# Fitting a minibinder to an inositol monophosphatase family protein

The surface covered by the binder was a stretch of mostly hydrophobic strands, bordered by loops and polar side chains, on an inositol monophosphatase family protein from Bacillales. The binder had 63 residues and three helices. All structures and binding outcomes here came from computation, not measurement.

Target: MWWVDPLDGTNNYALGIPLYGVCITLFHREQPVLGVIYDSHLEKVYTAEKGKGTFCNSQPLHMWKKRYFPKMTVGWIQGHQVQKERKAMALKQSLDERFKRVLRLWAPSLLWCMMARGDVDGIVLYNSEGEDLYAGVMMVREAGGAVFDFDGRLFDGMNPEPYLVACHPEDRDLFLHIVRDVLDEERKSV

Starting binder: MSERQEKAIKELVEFFKEQLESGKFDPEELIEKLSEAKEAPSSNADGYEFLLSLIEELKEVLN

Structure prediction before any mutation:
Amino acid sequence: MWWVDPLDGTNNYALGIPLYGVCITLFHREQPVLGVIYDSHLEKVYTAEKGKGTFCNSQPLHMWKKRYFPKMTVGWIQGHQVQKERKAMALKQSLDERFKRVLRLWAPSLLWCMMARGDVDGIVLYNSEGEDLYAGVMMVREAGGAVFDFDGRLFDGMNPEPYLVACHPEDRDLFLHIVRDVLDEERKSV
Amino acid sequence: MSERQEKAIKELVEFFKEQLESGKFDPEELIEKLSEAKEAPSSNADGYEFLLSLIEELKEVLN
Repeated sequence: MWWVDPLDGTNNYALGIPLYGVCITLFHREQPVLGVIYDSHLEKVYTAEKGKGTFCNSQPLHMWKKRYFPKMTVGWIQGHQVQKERKAMALKQSLDERFKRVLRLWAPSLLWCMMARGDVDGIVLYNSEGEDLYAGVMMVREAGGAVFDFDGRLFDGMNPEPYLVACHPEDRDLFLHIVRDVLDEERKSV
Repeated sequence: MSERQEKAIKELVEFFKEQLESGKFDPEELIEKLSEAKEAPSSNADGYEFLLSLIEELKEVLN
């Protein structure tokens, strides 16, 4: 089964911001096995095959631990209609307070690619599924990144309502602790 | 087509060719899905041009 998104970053394109791309994903038994992200403005292609690594223009990408908490850039991806949810707002604000900066590109596929290159230190995704998600997750995972849900469980297969963290494996407990703290505080706030 | 886009298309064709030779997918299904996405209302000029070029190069490799 193939998923193809001809334009990830529709709002950027409409605004004249040159951050948009094409996503191609092959699924086998509800598992992503091939991923392609084409950066349409830079005309660069990212490829990932399950078990074979991530490449940009045939150069292998590896996630390296380049920065340490709190001097990290963390990407934020959110779904439609969540901007007013108290948990989403609290989580986004907490990330901005705790890390050097929070980055939102409105082109999630390219944000995943930035992480696979090691240019972004983590991604927190709040209920955003689309053609960009699975190609993006493959780019990070095949570059050595960890991707897990807000309960710390490996993100495996497909989920129409995903709540995810991606980071370097050494930062797993750090990110999971931050996310759980914020969500526990919001649950207590009645 | 720019030199960067030509390079990207060439590398992507080689990527898919390796998977085709291993029998991992039906090449006609890939072409069909790329064609559907190319013509989608959400497509833009850059996406259309990239997908068109990819489809044409893939068809030449498959023939």

Each variant edited the running best, initially this starting binder, and was compared with it.

## 1. Positions 5 and 37

Gln5→Ala + Ala37→Gly was expected to reduce affinity sharply, and no reliable complex emerged. Binder Gln5 had rested against target Glu43, and binder Ala37 against target Val4 and Pro6. Glycine may have removed that packing and loosened the second helix.

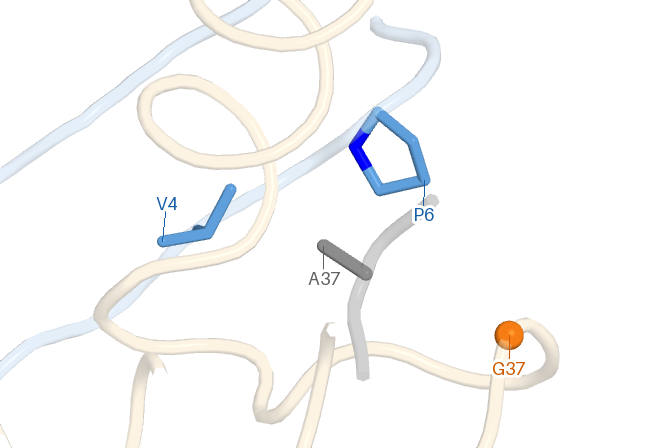
Ala37→Gly is overlaid on the earlier pose near target Val4 and Pro6, with the old side chain gray, the new one orange and target residues blue. The close-ups each come from a single predicted structure, whose polar contacts are dashed; the description keeps to bonds found in a majority of the models.

## 2. Positions 16 and 47

With Phe16→His + Gly47→Ala, a large drop in affinity was expected, and the binder's placement became uncertain. Binder Phe16 had covered target Trp2 and Val36, a greasy patch that probably suited polar histidine less well. Binder Gly47 had only grazed target Pro6 and Val22.

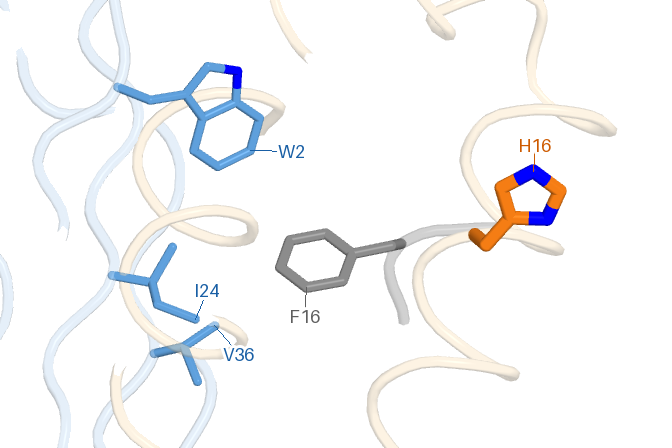
Phe16→His is overlaid on the earlier pose beside target Trp2, Ile24 and Val36.

## 3. Positions 5, 15, 24 and 33

Gln5→Ala + Phe15→Trp + Lys24→Ile + Lys33→Ala was expected to enhance affinity and became the running best. Tryptophan kept phenylalanine's contacts with target Val36, Thr47 and Ala48 and also reached Leu34. Binder position 24 traded a salt bridge with target Glu49 for packing on Val33 and Leu34 and a backbone hydrogen bond to His28. Both alanines kept their predecessors' partners, target Glu43 and Trp2.

Broader hydrophobic coverage plausibly helped, though no edit was isolated. Since Gln5→Ala was tolerated here, Ala37→Gly looked the likelier liability in the first variant.

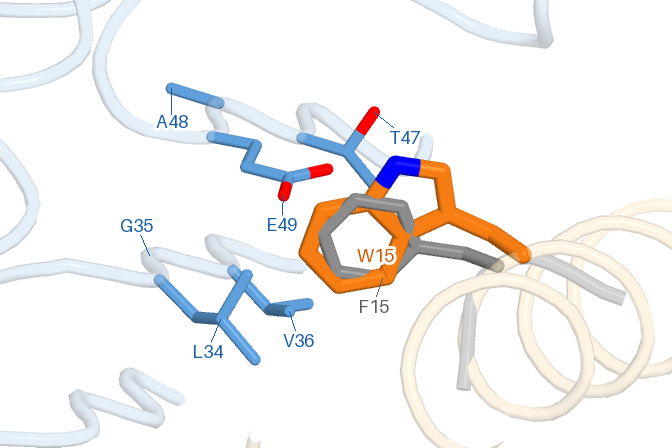
Phe15→Trp is shown with target Leu34, Val36, Thr47 and Ala48.

## 4. Positions 5, 19, 44 and 50

Ala5→His + Gln19→Ser + Asn44→Leu + Phe50→Leu was expected to reduce affinity. Histidine hydrogen-bonded to target Tyr38, and binder positions 19 and 50 kept their partners. However, binder Leu44 lost asparagine's packing on target Leu7 and only brushed Tyr13. Binder Ser2 and Arg4 also lost their hydrogen bond and salt bridge, respectively, to target Glu43, perhaps outweighing the gains.

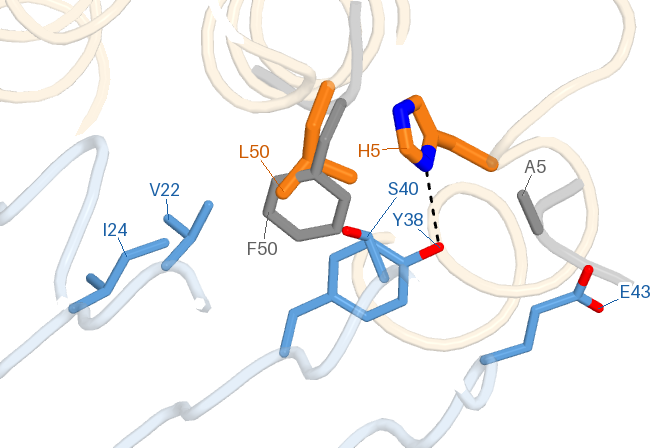
Phe50→Leu and Ala5→His are shown with target Val22, Tyr38 and Glu43.

## 5. Positions 19, 25, 38 and 44

For Gln19→Met + Phe25→Val + Lys38→Arg + Asn44→Tyr, the expectation was reduced affinity. Methionine could not keep glutamine's hydrogen bond to target Glu49. The smaller valine still touched target Trp2 but no longer Leu34, which binder Ile24 also released, suggesting thinner hydrophobic cover. Binder Tyr44 lost steady contact with the target, and position 38 had none either way.

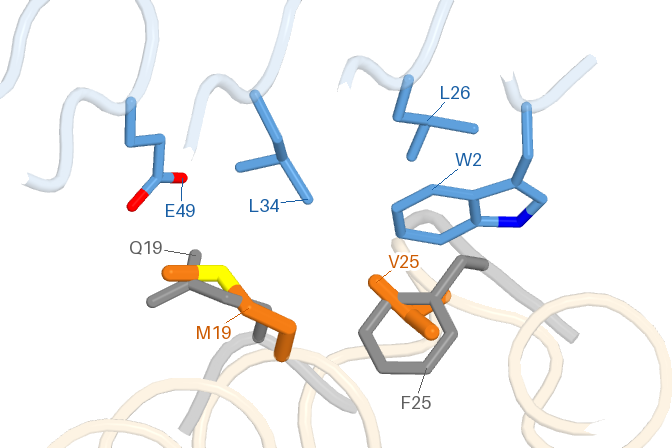
Phe25→Val and Gln19→Met are shown with target Trp2, Leu34 and Glu49.

## 6. Positions 12, 19, 24 and 40

Leu12→Ile + Gln19→Met + Ile24→Leu + Ala40→Glu was expected to lower affinity. Binder Ile12 retained target Val36 and Val45, but Met19 again gave up its hydrogen bond. Binder Leu24 lost the bond to target His28 and the packing on Val33. The new glutamate lay against target Pro6 and near Glu131, where like charges probably repelled.

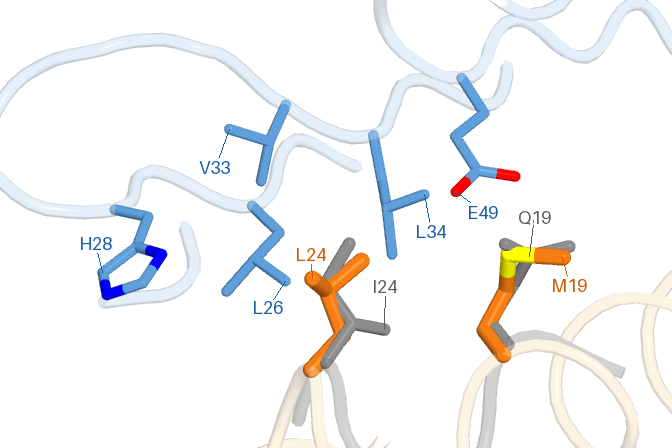
Ile24→Leu and Gln19→Met are shown with target His28, Val33, Leu34 and Glu49.

## 7. Positions 29 and 50

A steep fall in affinity was expected from Glu29→Lys + Phe50→Ile, which gave no dependable pose. Binder Phe50 had spanned target Val22 and Tyr38, and branched isoleucine may have replaced its flat ring poorly. Binder Glu29 had scarcely touched target Trp2, so contacts said little about the charge reversal.

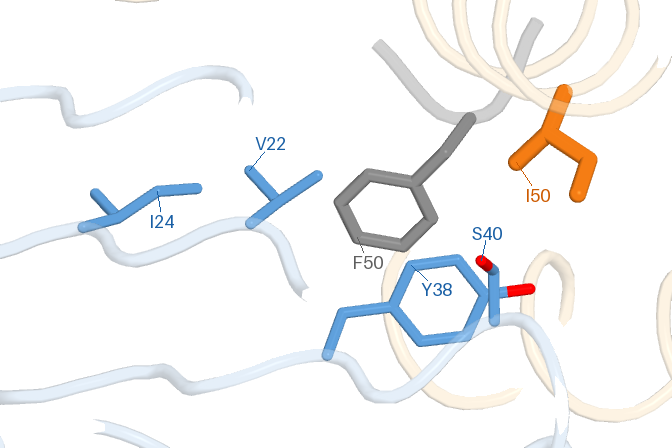
Phe50→Ile is shown near target Val22, Ile24 and Tyr38.

## 8. Positions 4, 8, 29 and 50

Arg4→Trp + Ala8→Ile + Glu29→Lys + Phe50→Tyr was expected to reduce affinity greatly, and could not be placed reliably. Tryptophan could not reproduce arginine's salt bridge with target Glu43, and its hydrogen bond to the Leu42 backbone was also at risk. Isoleucine added bulk by target Val45, while tyrosine brought a hydroxyl to a packing site.

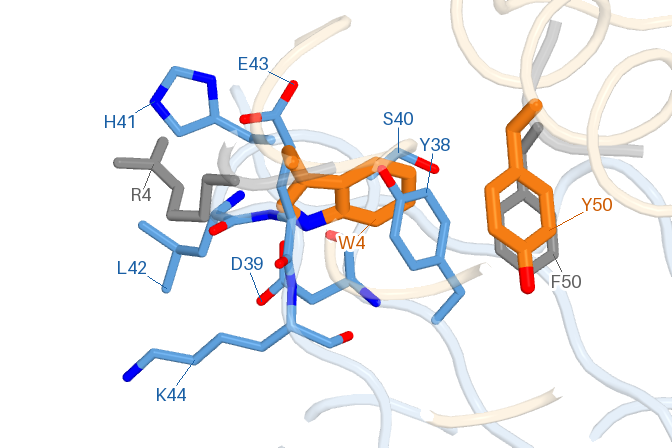
Arg4→Trp and Phe50→Tyr are overlaid on the earlier pose near target Tyr38, Leu42 and Glu43.

## 9. Positions 12 and 44

Reduced affinity was expected for Leu12→Ile + Asn44→Tyr. Isoleucine again preserved leucine's partners, whereas tyrosine left target Leu7 and only skimmed Tyr13. Binder Gln19 also lost its hydrogen bond to target Glu49. Compact asparagine seemed to fit this loop better than larger residues.

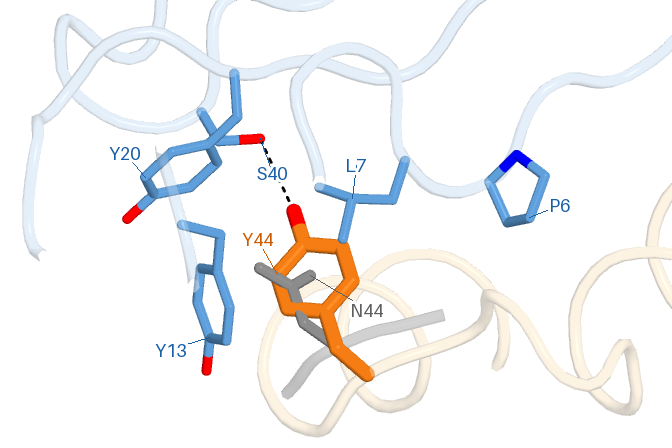
Asn44→Tyr is shown with target Leu7, Tyr13 and Tyr20.

## 10. Positions 25, 29, 34 and 46

Phe25→Tyr + Glu29→Asp + Leu34→Arg + Asp46→Ile was expected to reduce affinity severely, leaving no trustworthy complex. Arginine put a charge where leucine had met target Val4 and Ile24. Isoleucine could not make aspartate's hydrogen bond to target Tyr20. Either mismatch might have mattered, as might the new hydroxyl near target Trp2 and Leu34.

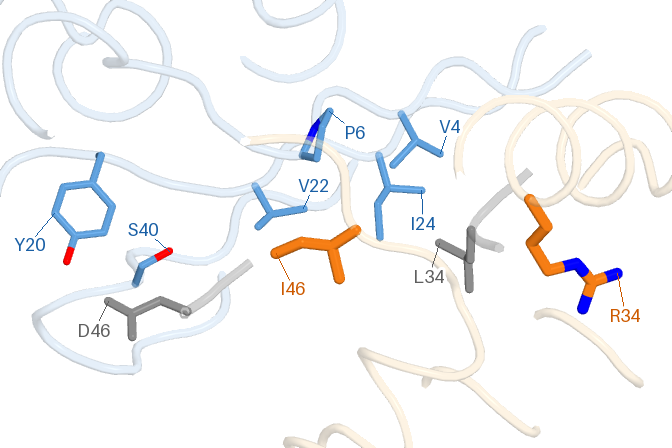
Leu34→Arg and Asp46→Ile are overlaid on the earlier pose near target Val4, Tyr20 and Ile24.

## 11. Positions 4, 12, 33 and 54

With Arg4→Lys + Leu12→Lys + Ala33→Ile + Leu54→Met, expected affinity fell heavily and the pose was unresolved. Binder Leu12 had nestled against target Val36 and Val45, probably a costly place to bury a charge. The other edits altered side chains by target Glu43, Trp2 and, marginally, Ile24.

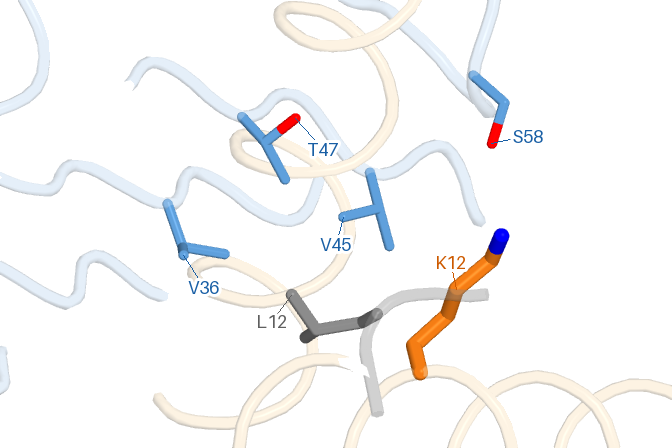
Leu12→Lys is overlaid on the earlier pose near target Val36, Val45 and Thr47.

## 12. Positions 8 and 51

Ala8→Gln + Leu51→Ile was expected to reduce affinity. Yet glutamine kept alanine's packing on target Val45 and added hydrogen bonds to Asn57 and the Glu43 backbone, while isoleucine retained Pro6 and Val22. Binder Ala5, Ile24 and Ser43 lost some packing, but the contacts did not clearly explain the result.

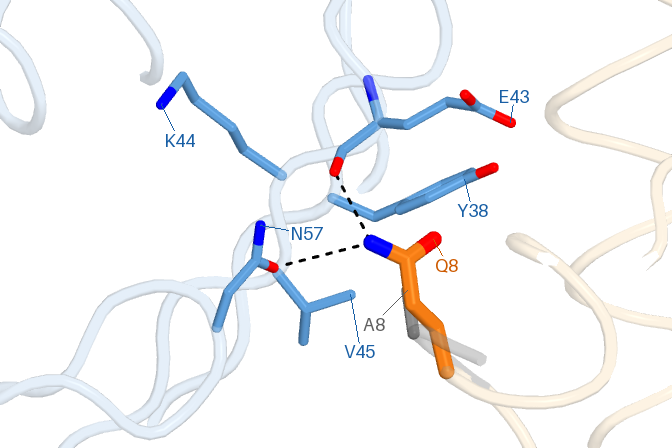
Ala8→Gln is shown with target Glu43, Val45 and Asn57.

## 13. Positions 29 and 30

A large reduction in affinity was expected for Glu29→Tyr + Leu30→Ile, and no convincing pose was found. Binder Leu30 had leaned on target Trp2, with Glu29 at the fringe. Branching close to the backbone may have disturbed that fit or the helix itself.

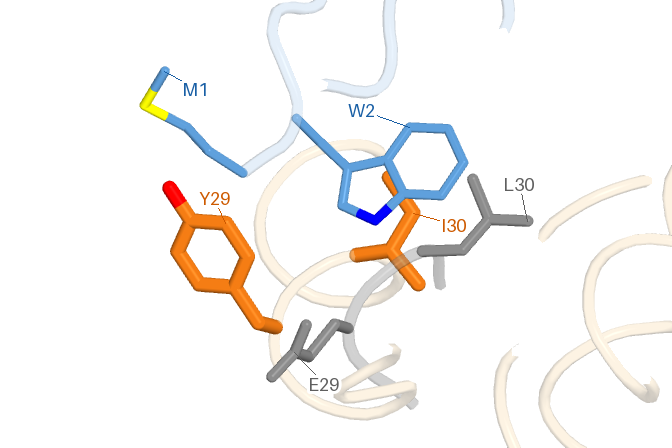
Glu29→Tyr and Leu30→Ile are shown with target Met1 and Trp2.

## 14. Positions 34 and 51

Leu34→Tyr + Leu51→Val was expected to reduce affinity drastically, and its docking was uncertain. The leucines had covered target Val4 and Ile24, and Pro6 and Val22, respectively. Tyrosine may have crowded the first patch, and valine fallen short of the second.

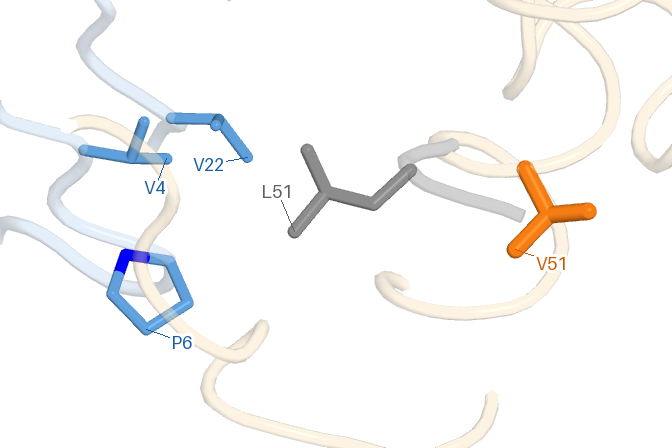
Leu51→Val is overlaid on the earlier pose near target Val4, Pro6 and Val22.

## 15. Positions 24, 29, 30 and 44

For Ile24→Gln + Glu29→Leu + Leu30→Val + Asn44→Phe, affinity was expected to drop sharply, with no reliable placement. Glutamine made the contact with target Val33 and Leu34 polar, valine shortened the side chain facing Trp2, and phenylalanine added bulk by Leu7 and Tyr13. Any of these could have contributed.

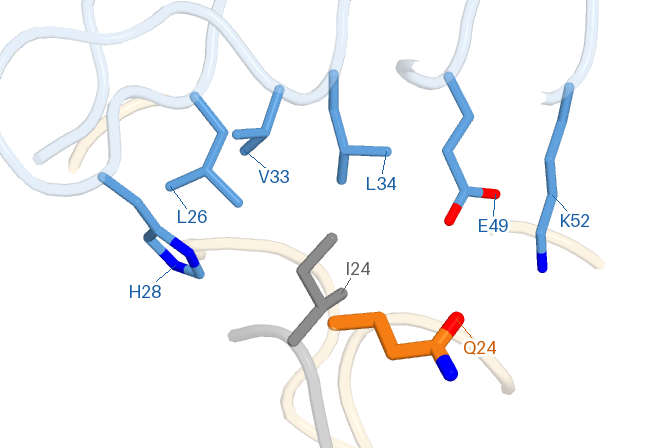
Ile24→Gln is overlaid on the earlier pose near target His28, Val33 and Leu34.

## 16. Positions 8 and 40

Ala8→Ser + Ala40→Arg was expected to enhance affinity and became the running best. Serine kept the packing on target Val45 and hydrogen-bonded to Asn57 and the Glu43 backbone, as glutamine had, but with less bulk. Where alanine had grazed target Pro6, arginine packed against it, hydrogen-bonded to the Val4 backbone and formed a salt bridge with Glu131. Binder Glu11 also gained a hydrogen bond to target Asn57. Both edits looked complementary, though neither was tested alone.

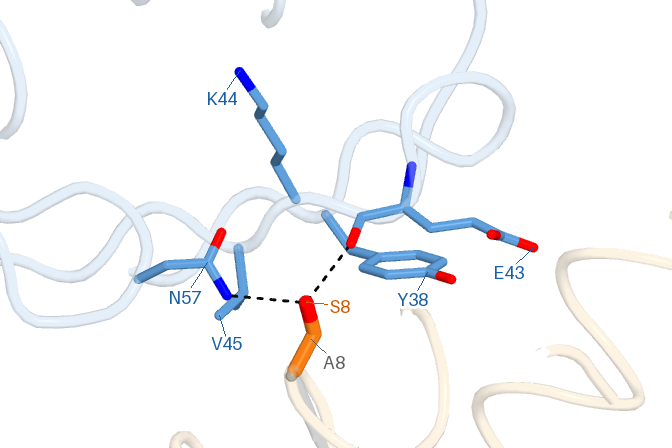
Ala8→Ser is shown with target Glu43, Val45 and Asn57.

## 17. Positions 5, 15, 40 and 47

Ala5→Gln + Trp15→Phe + Arg40→Glu + Gly47→Ile was expected to reduce affinity greatly. Phenylalanine surrendered target Leu34, and glutamine only brushed Tyr38 and Glu43. Glutamate lost arginine's hydrogen bond and turned attraction to target Glu131 into likely repulsion. Binder Arg4 and Ser8 lost their bonds to the target backbone. Isoleucine's new packing on target Pro6 and Val22 apparently could not compensate.

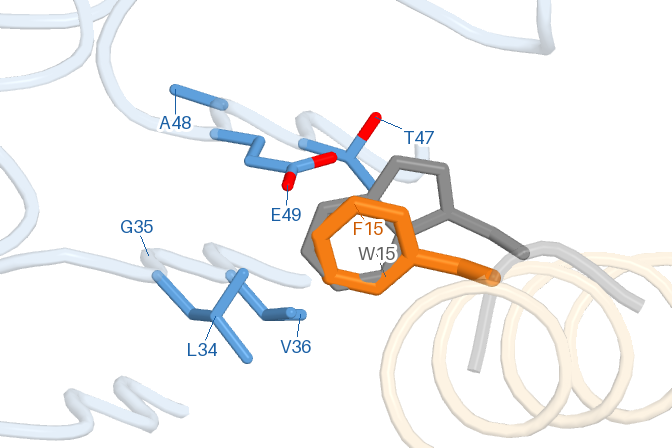
Trp15→Phe is shown with target Leu34, Val36, Thr47 and Ala48.

## What this target wants

Variant 16 was the overall best, with a confidently modelled interface and higher predicted affinity than the start. It carried Gln5→Ala + Ala8→Ser + Phe15→Trp + Lys24→Ile + Lys33→Ala + Ala40→Arg.

Final binder: MSERAEKSIKELVEWFKEQLESGIFDPEELIEALSEAKERPSSNADGYEFLLSLIEELKEVLN

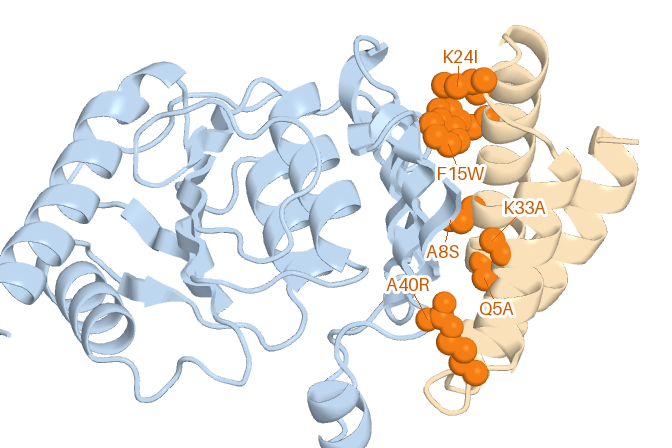
The final complex has the target in pale blue, the binder in pale orange and side chains that differ from the start as orange spheres.

Although edits were always grouped, the predictions favored a well-fitted hydrophobic center. On the binder, that meant Trp15 and Ile24 around target Leu34; Phe16, Phe25 and Leu30 around target Trp2; and Leu12, Leu34, Ala37, Phe50 and Leu51 over the neighboring hydrophobic residues.

At the rim, they favored matched polar groups: binder Arg4 by target Glu43, a small Ser8 by target Asn57, binder Arg40 by target Glu131, binder Asp46 by target Tyr20, and a compact Asn44 by target Leu7 and Tyr13.

They argued against charges in the center, an acid at binder position 40, bulk at 44, and shrinking or rebranching the packed side chains. Every variant replacing binder Glu29 also fared much worse, for reasons its slight target contact did not explain.